Student: An isoleucine in one of the target's loops is ringed by binder side chains. The target is a DUF6894 domain-containing protein from Belnapia, and the design is a 64-residue minibinder.

Target: MPRFFLHVRTDEDLISDPEGSELPDLISAQNEALVGLRQLVADSIRGSRIPVVQQIEIADEVGQILATVRFQDALQSLEADYRR

Starting binder: PPEILTEREREMVEFVRRRVEESDDASPYEIWDKFKERFMEDENEELLQRQFLKVLVYLLEESQ

A model of the two together, with the target as the first chain:
Amino acid sequence: MPRFFLHVRTDEDLISDPEGSELPDLISAQNEALVGLRQLVADSIRGSRIPVVQQIEIADEVGQILATVRFQDALQSLEADYRR
Amino acid sequence: PPEILTEREREMVEFVRRRVEESDDASPYEIWDKFKERFMEDENEELLQRQFLKVLVYLLEESQ
Repeated sequence: MPRFFLHVRTDEDLISDPEGSELPDLISAQNEALVGLRQLVADSIRGSRIPVVQQIEIADEVGQILATVRFQDALQSLEADYRR
Repeated sequence: PPEILTEREREMVEFVRRRVEESDDASPYEIWDKFKERFMEDENEELLQRQFLKVLVYLLEESQ
């Protein structure tokens, strides 16, 4: 299975994913990134802080960015459309 | 049962929703800056921040 690296872009820096994840395809990586992004947002709110995460950048093993999952994606219901 | 929102809270939710739906490259802090510009009336930023976070929780729960 391909390995994807889910790097977290914040206001100040890029927090690198050092190990990556073996996932079947890019769509699976995007879904995992969306779940992670929502968790980061929720964690910030539980701490009474405005989230600093801007996006998760999904890279391959050579560092090429394949897709980006943005903060606004976490606040939109893509699954409602998908369930239809 | 659905979350009960005041009229002002509904306005705040719709403001943030529009920013999110317009697909601007807006970080949470950029949205927060616009939210302050729109809704801060009396230099009580701490209260407004709590309201902003409540809006984010509402939208996050709605998205799931």

How do they fit together?

Tutor: That isoleucine is the target's Ile50, met by the binder's second and third helices. The third helix continues past target Ile45 to Arg38 and Leu75, while the first reaches target Gln72, Leu75 and Gln76. All structures and changes in binding here are computed, with nothing measured. Each candidate makes swaps in the incumbent, the leading binder so far.

Student: What comes of Pro1→Gly with Tyr29→Gln?

Tutor: The candidate ranks better and becomes the incumbent. Position 1 has no lasting contact either way. In the second helix, Tyr29 lies against target Ile50, whereas glutamine keeps no steady hold. That ring appears dispensable, but the contacts don't explain the gain.

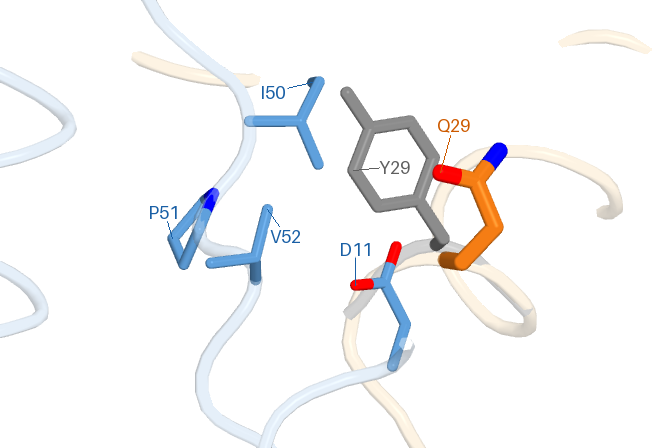
Tyr29→Gln near target Asp11, Ile50 and Pro51, with the old side chain gray, the new one orange and target residues blue. In every panel, a dashed line is a polar contact in that particular model; the text goes by what most predictions agree on, which may be fewer bonds.

Student: And Ser27→Thr, Leu56→Ala and Glu62→Arg?

Tutor: They are predicted to bind far more weakly, so the incumbent stays. Thr27 keeps serine's contact with target Gln54, and Arg62 only grazes target Ser77. In the third helix, Leu56 rests on target Pro51, but alanine just brushes target Ile45 and Leu75. Lost hydrophobic filling is the likeliest cause.

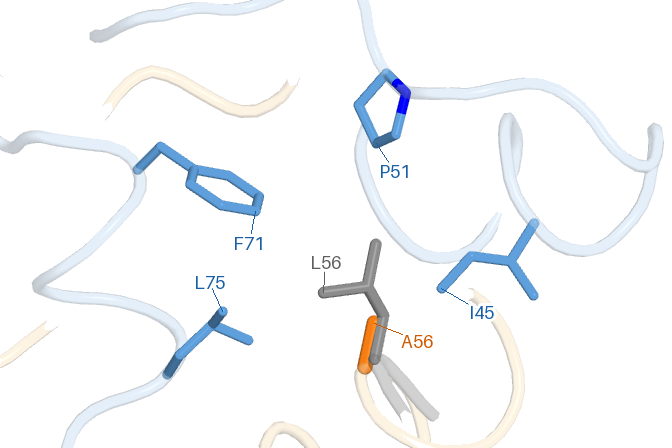
Leu56→Ala among target Ile45, Pro51, Phe71 and Leu75.

Student: How about Ser23→Asp, Trp32→Tyr and Ser63→Ala?

Tutor: This set comes out ahead in the prediction, and all three swaps carry forward. In the loop after the first helix, Asp23 and Ala26 gain backbone hydrogen bonds with target Gln72. Tyr32 covers target Ile50 as tryptophan does. Ala63 gives up serine's hydrogen bonds to target Arg38 and Ala74 but still nestles against Leu75 and Gln76. A better-seated loop may be the benefit, though no swap can take sole credit.

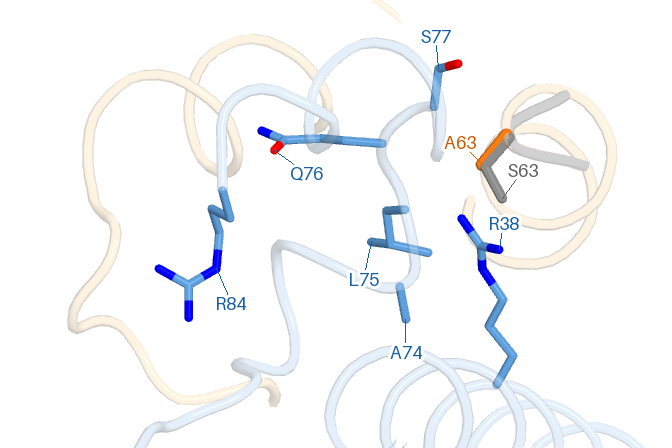
Ser63→Ala beside target Arg38, Ala74, Leu75 and Gln76.

Student: What about Val20→Leu, Asp25→Asn and Ser27→Gly?

Tutor: They rank about the same, so none is kept. In the first helix, Leu20 trades valine's contact with target Gln76 for Phe71 and adds a backbone hydrogen bond to Gln72, while the loop loses its bonds to that glutamine. Asn25 turns a salt bridge with target Arg70 into a hydrogen bond, and Gly27 loosens contact with target Gln54. Gains and losses may cancel.

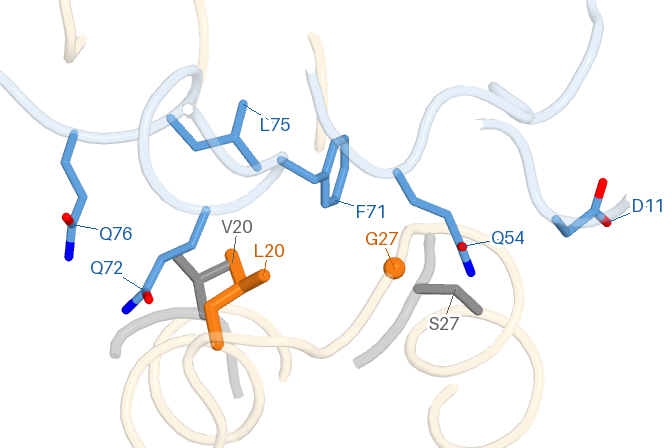
Val20→Leu and Ser27→Gly with target Gln54, Phe71, Gln72 and Leu75.

Student: Suppose Val20→Leu comes with Glu21→Leu and Leu59→Asp.

Tutor: That is expected to reduce affinity, and it is dropped. Leu20 again reaches target Phe71, and position 21 only skims target Gln76 either way. Asp59 puts a carboxylate where leucine lies against target Leu75. Shielding a charge from water without a partner is costly, which makes it my main suspect.

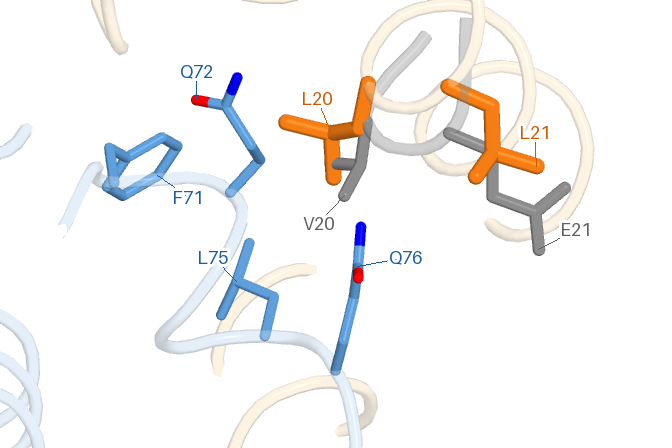
Val20→Leu and Glu21→Leu near target Phe71, Gln72, Leu75 and Gln76.

Student: Where do Ile31→Leu and Val57→Ala land?

Tutor: About level with the incumbent, which stays. Leu31 still sits against target Phe71, and Ala57 still meets target Ile45, now joined by binder Leu56. The loop exchanges its backbone bonds to target Gln72 for Asp23 side-chain interactions with Arg70 and Gln72. Both swapped positions seem to allow another nonpolar shape.

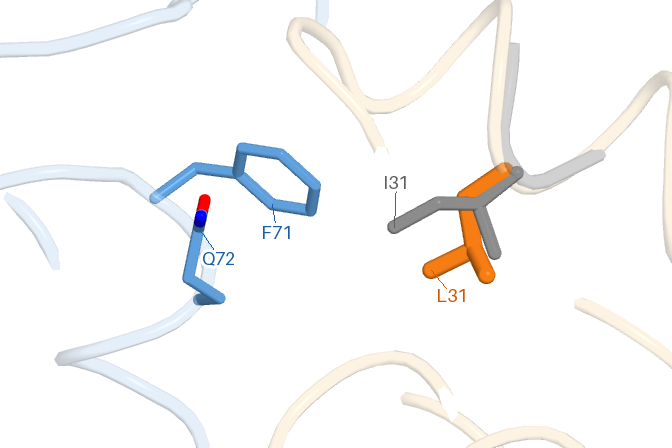
Ile31→Leu beside target Phe71 and Gln72.

Student: And Asp25→Asn with Glu62→Gln?

Tutor: Predicted binding is essentially unchanged, and neither is adopted. Asn25 hydrogen-bonds to target Arg70 in place of the salt bridge, and position 62 has no steady partner before or after. The charge pair looks optional, perhaps because water weakens such pairs at a surface.

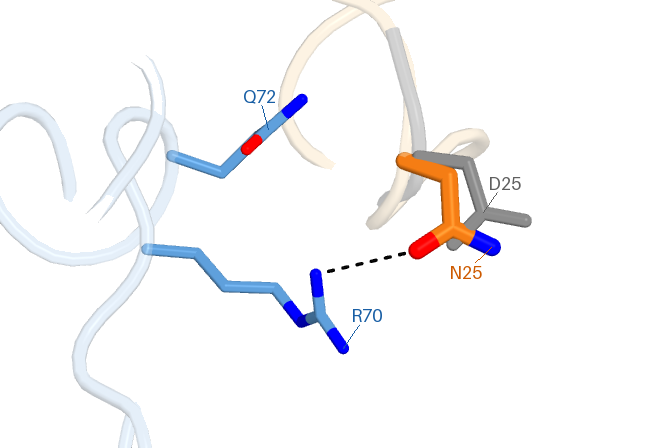
Asp25→Asn near target Arg70 and Gln72.

Student: What happens with Leu56→Ser and Val57→Ile?

Tutor: The pair ranks far worse and is discarded. Ile57 keeps valine's contact with target Ile45. Small, polar Ser56 loses leucine's hold on target Pro51, and binder Pro28 loses target Val53. The echo of Ala56 suggests that this hydrophobic spot needs a substantial side chain.

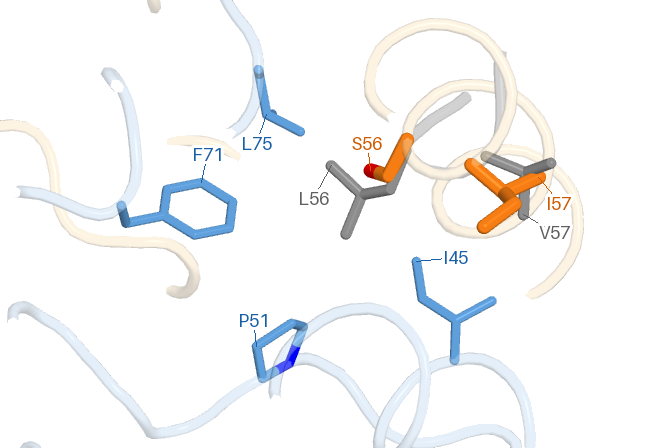
Leu56→Ser and Val57→Ile among target Ile45, Pro51, Phe71 and Leu75.

Student: How does Val57→Ile fare with Asp24→Thr and Leu53→Ile?

Tutor: The prediction is roughly a tie, so the incumbent holds. Position 24 moves its backbone bond from target Gln72 to Arg70. Ile53 keeps leucine's contacts with target Ile45, Ser48 and Arg49 and adds Ile50, though binder Gln49 loses its bond to the Ser48 backbone. Ile57 stays on target Ile45, and its tolerance here points to Ser56 as the previous problem.

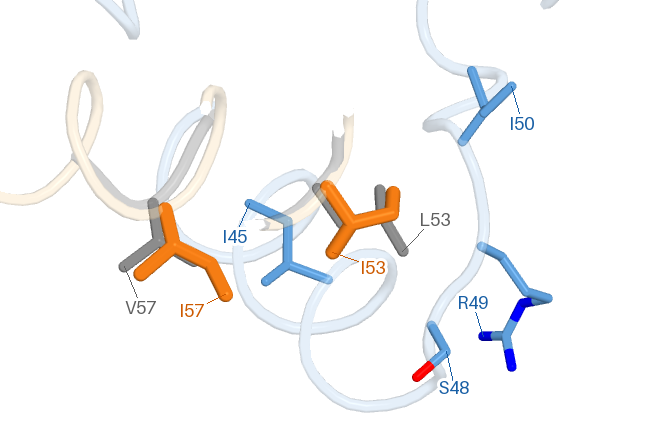
Leu53→Ile and Val57→Ile along target Ile45, Ser48, Arg49 and Ile50.

Student: What of Val20→Lys, Ala26→Met and Val57→Thr?

Tutor: They rank much the same and aren't retained. Lys20 forms a salt bridge with target Asp73 but gives up valine's packing on Gln72 and Leu75. Met26 keeps the bond to target Gln72, as a backbone interaction can, and the more polar Thr57 hardly reaches target Ile45. The new charge pair may simply offset lost packing.

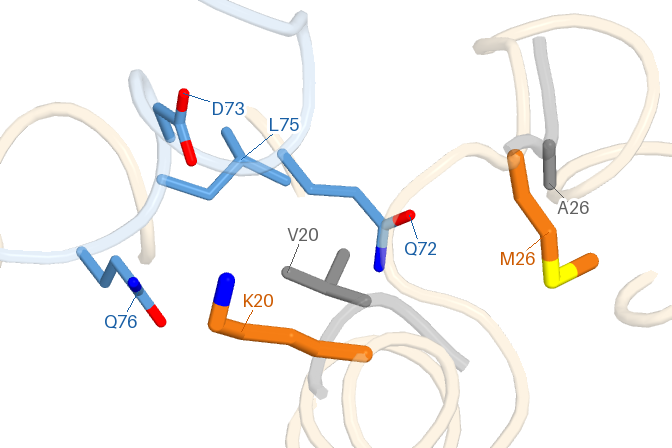
Val20→Lys and Ala26→Met near target Gln72, Asp73, Leu75 and Gln76.

Student: And Arg10→Glu with Arg19→Gln, in the first helix?

Tutor: No real change in affinity is expected, and the incumbent remains. Neither position has a lasting target contact before or after, which probably explains why the shift in charge matters so little.

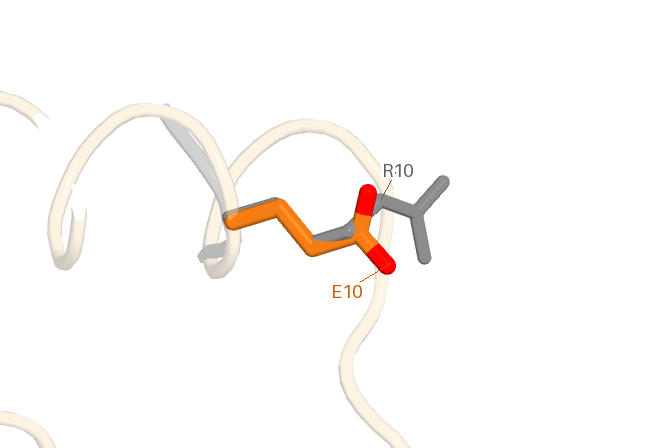
Arg10→Glu, with no target residue close enough to be drawn.

Student: What do Leu60→Ala and Ala63→Thr do?

Tutor: They come out far behind in the prediction and are rejected. Leu60 spans target Arg38, Ala42 and Leu75, whereas alanine only grazes Leu75. Thr63 also sits more loosely against target Leu75 and Gln76. Emptying the space that leucine fills plausibly unseats this end of the helix, though the branched threonine may contribute.

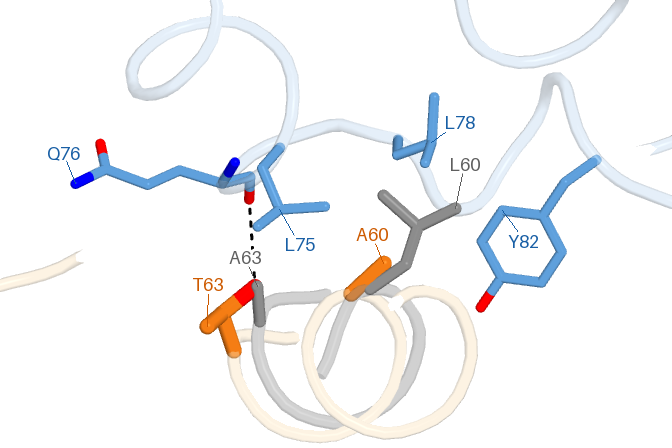
Leu60→Ala and Ala63→Thr near target Leu75, Gln76, Leu78 and Tyr82, with the old binder laid onto the new pose.

Student: How about Asp24→Asn, Leu53→Tyr and Ala63→Lys?

Tutor: That candidate ranks far worse, leaving the incumbent in place. Asn24 keeps the bond to target Gln72. Tyr53 adds hydrogen bonds to the target backbone at Ser48 and Ile50, but binder Gln49 loses its contacts with both. Lys63 leaves target Leu75 and Gln76 for Leu78 and a salt bridge with Glu79. Either bulky newcomer could be disturbing the fit, despite its new bonds.

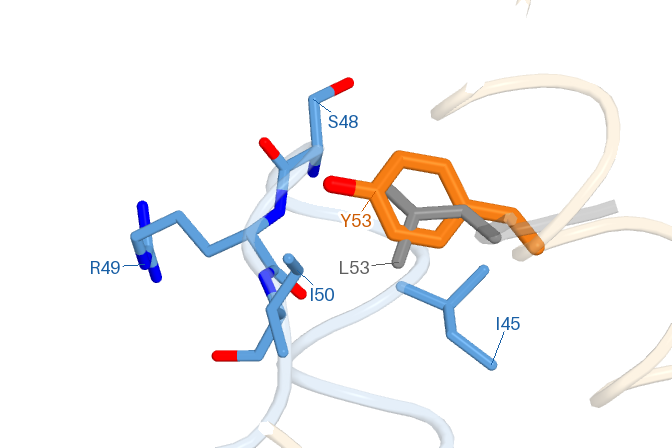
Leu53→Tyr against target Ile45, Ser48, Arg49 and Ile50.

Student: And Val20→Ala, Leu53→Phe and Ala63→Lys?

Tutor: Weaker binding is predicted, so these are dropped. Ala20 retains only target Gln72 among valine's partners. Phe53 reaches target Ile50, while binder Gln49 again loses its hold, and Lys63 merely skims target Ser77 and Leu78. Both aromatic swaps at 53 come with Lys63, so their effects can't be separated from it.

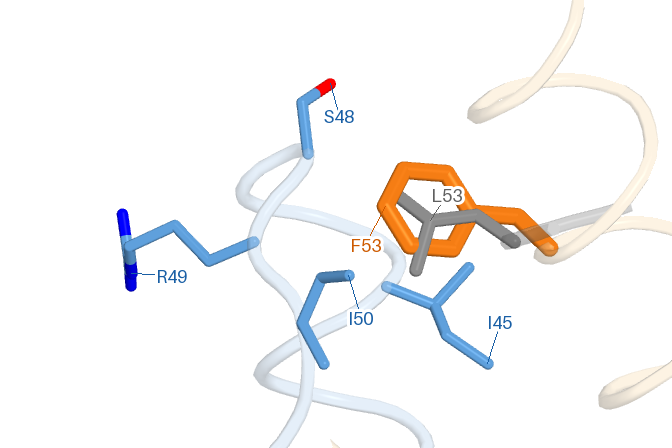
Leu53→Phe against target Ile45, Ser48, Arg49 and Ile50.

Student: What is the outcome for Val57→Met with Leu60→Phe?

Tutor: A large loss of affinity is expected, and the incumbent stands. Met57 still touches target Ile45. Phe60 keeps leucine's partners and adds target Val41, yet binder Leu53 loses target Ile45 and binder Leu59 loses target Leu75. The ring may be wedging the helix away from its other contacts.

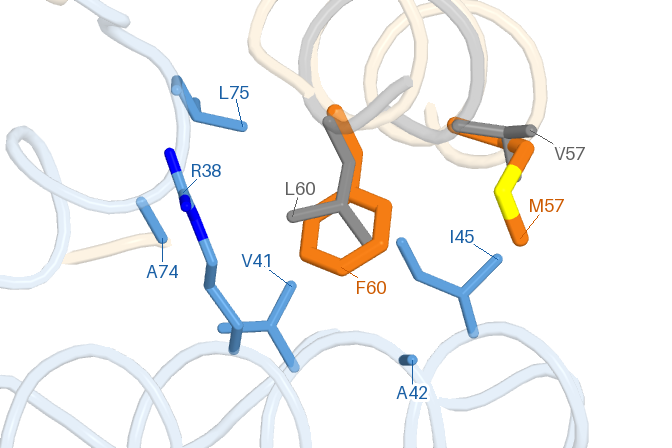
Val57→Met and Leu60→Phe among target Arg38, Val41, Ala42, Ile45 and Leu75.

Student: And Phe52→Trp with Leu60→Met?

Tutor: They rank far worse and aren't carried forward. Trp52 covers target Ile50 as phenylalanine does. Met60 lies against target Val41 and Ala42, giving up Arg38 and Leu75, and binder Val20, Ser27 and Pro28 each lose a contact. Flexible, unbranched methionine may not reproduce leucine's fit, though the larger tryptophan could share the blame.

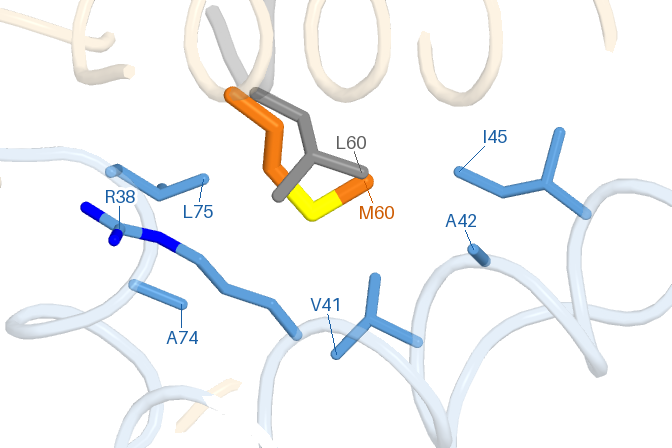
Leu60→Met among target Arg38, Val41, Ala42 and Leu75.

Student: What about Val20→Leu, Ala26→Ile and Leu53→Arg?

Tutor: The trio comes out behind in the prediction and is set aside. Leu20 reaches target Phe71 as before, but Ile26 loses the backbone bond to target Gln72. Arg53 keeps target Ile45 and Ser48 and loses Arg49. A positive charge may suit this spot poorly, between a hydrophobic side chain and a target arginine, although the loop change could matter too.

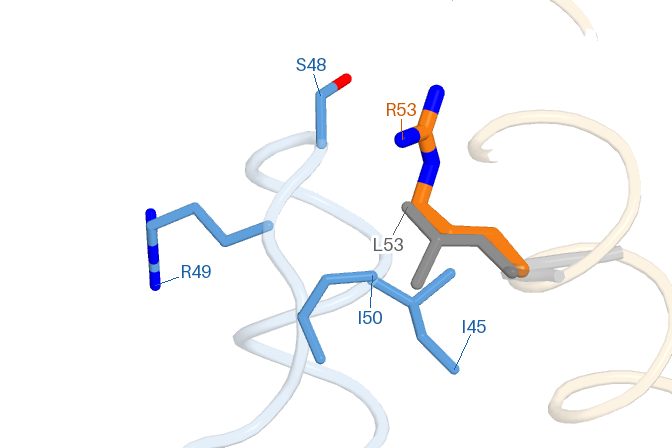
Leu53→Arg near target Ile45, Ser48, Arg49 and Ile50.

Student: How do Glu21→Leu, Gln29→Leu and Leu60→Tyr fare?

Tutor: They are predicted to bind much more weakly, so the incumbent stays. Leu21 has no steady contact, and Leu29 settles on target Asp11 and Ile50, which glutamine only brushes. Tyr60 makes just glancing contact with leucine's partners, target Arg38, Ala42 and Leu75. As with phenylalanine, a ring seems ill suited to that space.

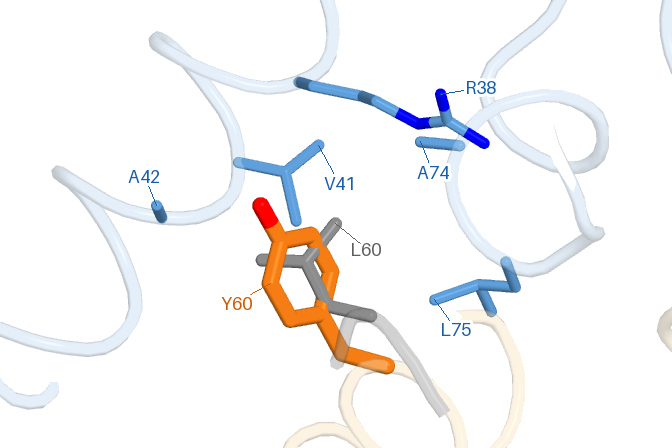
Leu60→Tyr among target Arg38, Ala42, Ala74 and Leu75.

Student: And Gln29→Asn with Leu60→Met?

Tutor: This pair ranks worse and is not kept. Asn29 gains a hydrogen bond to target Asp11. Met60 shifts from leucine's partners to target Val41 and Ala74, and binder Val20 again loses target Leu75. That repeated loss suggests methionine disturbs the packing around Leu75.

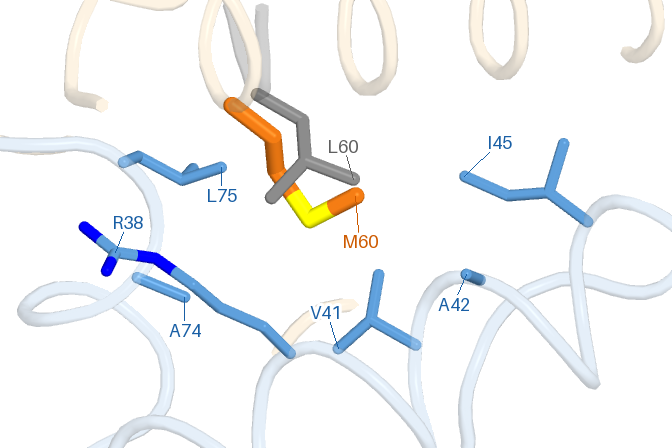
Leu60→Met among target Arg38, Val41, Ala74 and Leu75.

Student: Which design leads overall?

Tutor: The one carrying Pro1→Gly, Ser23→Asp, Tyr29→Gln, Trp32→Tyr and Ser63→Ala. It ranks better than the start, and its interface is predicted with confidence.

Final binder: GPEILTEREREMVEFVRRRVEEDDDASPQEIYDKFKERFMEDENEELLQRQFLKVLVYLLEEAQ

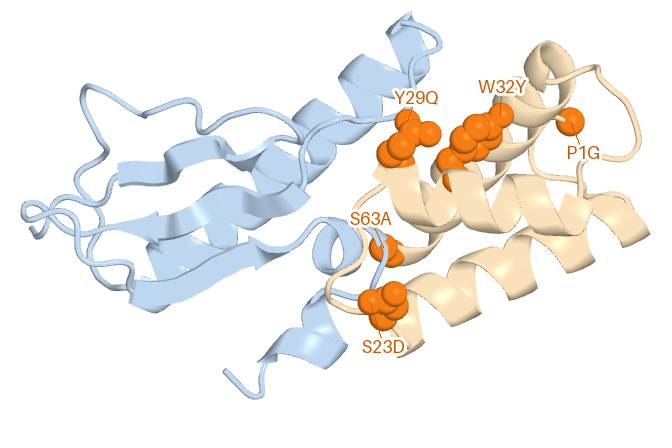
The whole final complex, with the target pale blue, the binder pale orange and side chains that differ from the start as orange spheres.

Student: So what does this target want from a binder?

Tutor: The predictions favor closely fitting aliphatic side chains along the third helix, above all Leu56 against target Pro51 and Leu60 between target Arg38, Ala42 and Leu75. Every candidate that shrinks 56 or replaces 60 falls behind, although each carries other swaps. They also favor leucine or isoleucine at 53, a nonpolar residue at 59 and alanine at 63.

In the leading design, binder Tyr32 and Phe52 cover target Ile50, binder Pro28 and Ile31 meet target Phe71, and the loop's backbone bonds to target Gln72. Positions 20, 25, 31 and 57 allow some variation. The predictions argue against rings or methionine at 60 and, more tentatively, rings at 53 or charges at 53, 59 and 63. On this surface, an added hydrogen bond or salt bridge does not appear to make up for disturbing the third helix's hydrophobic fit.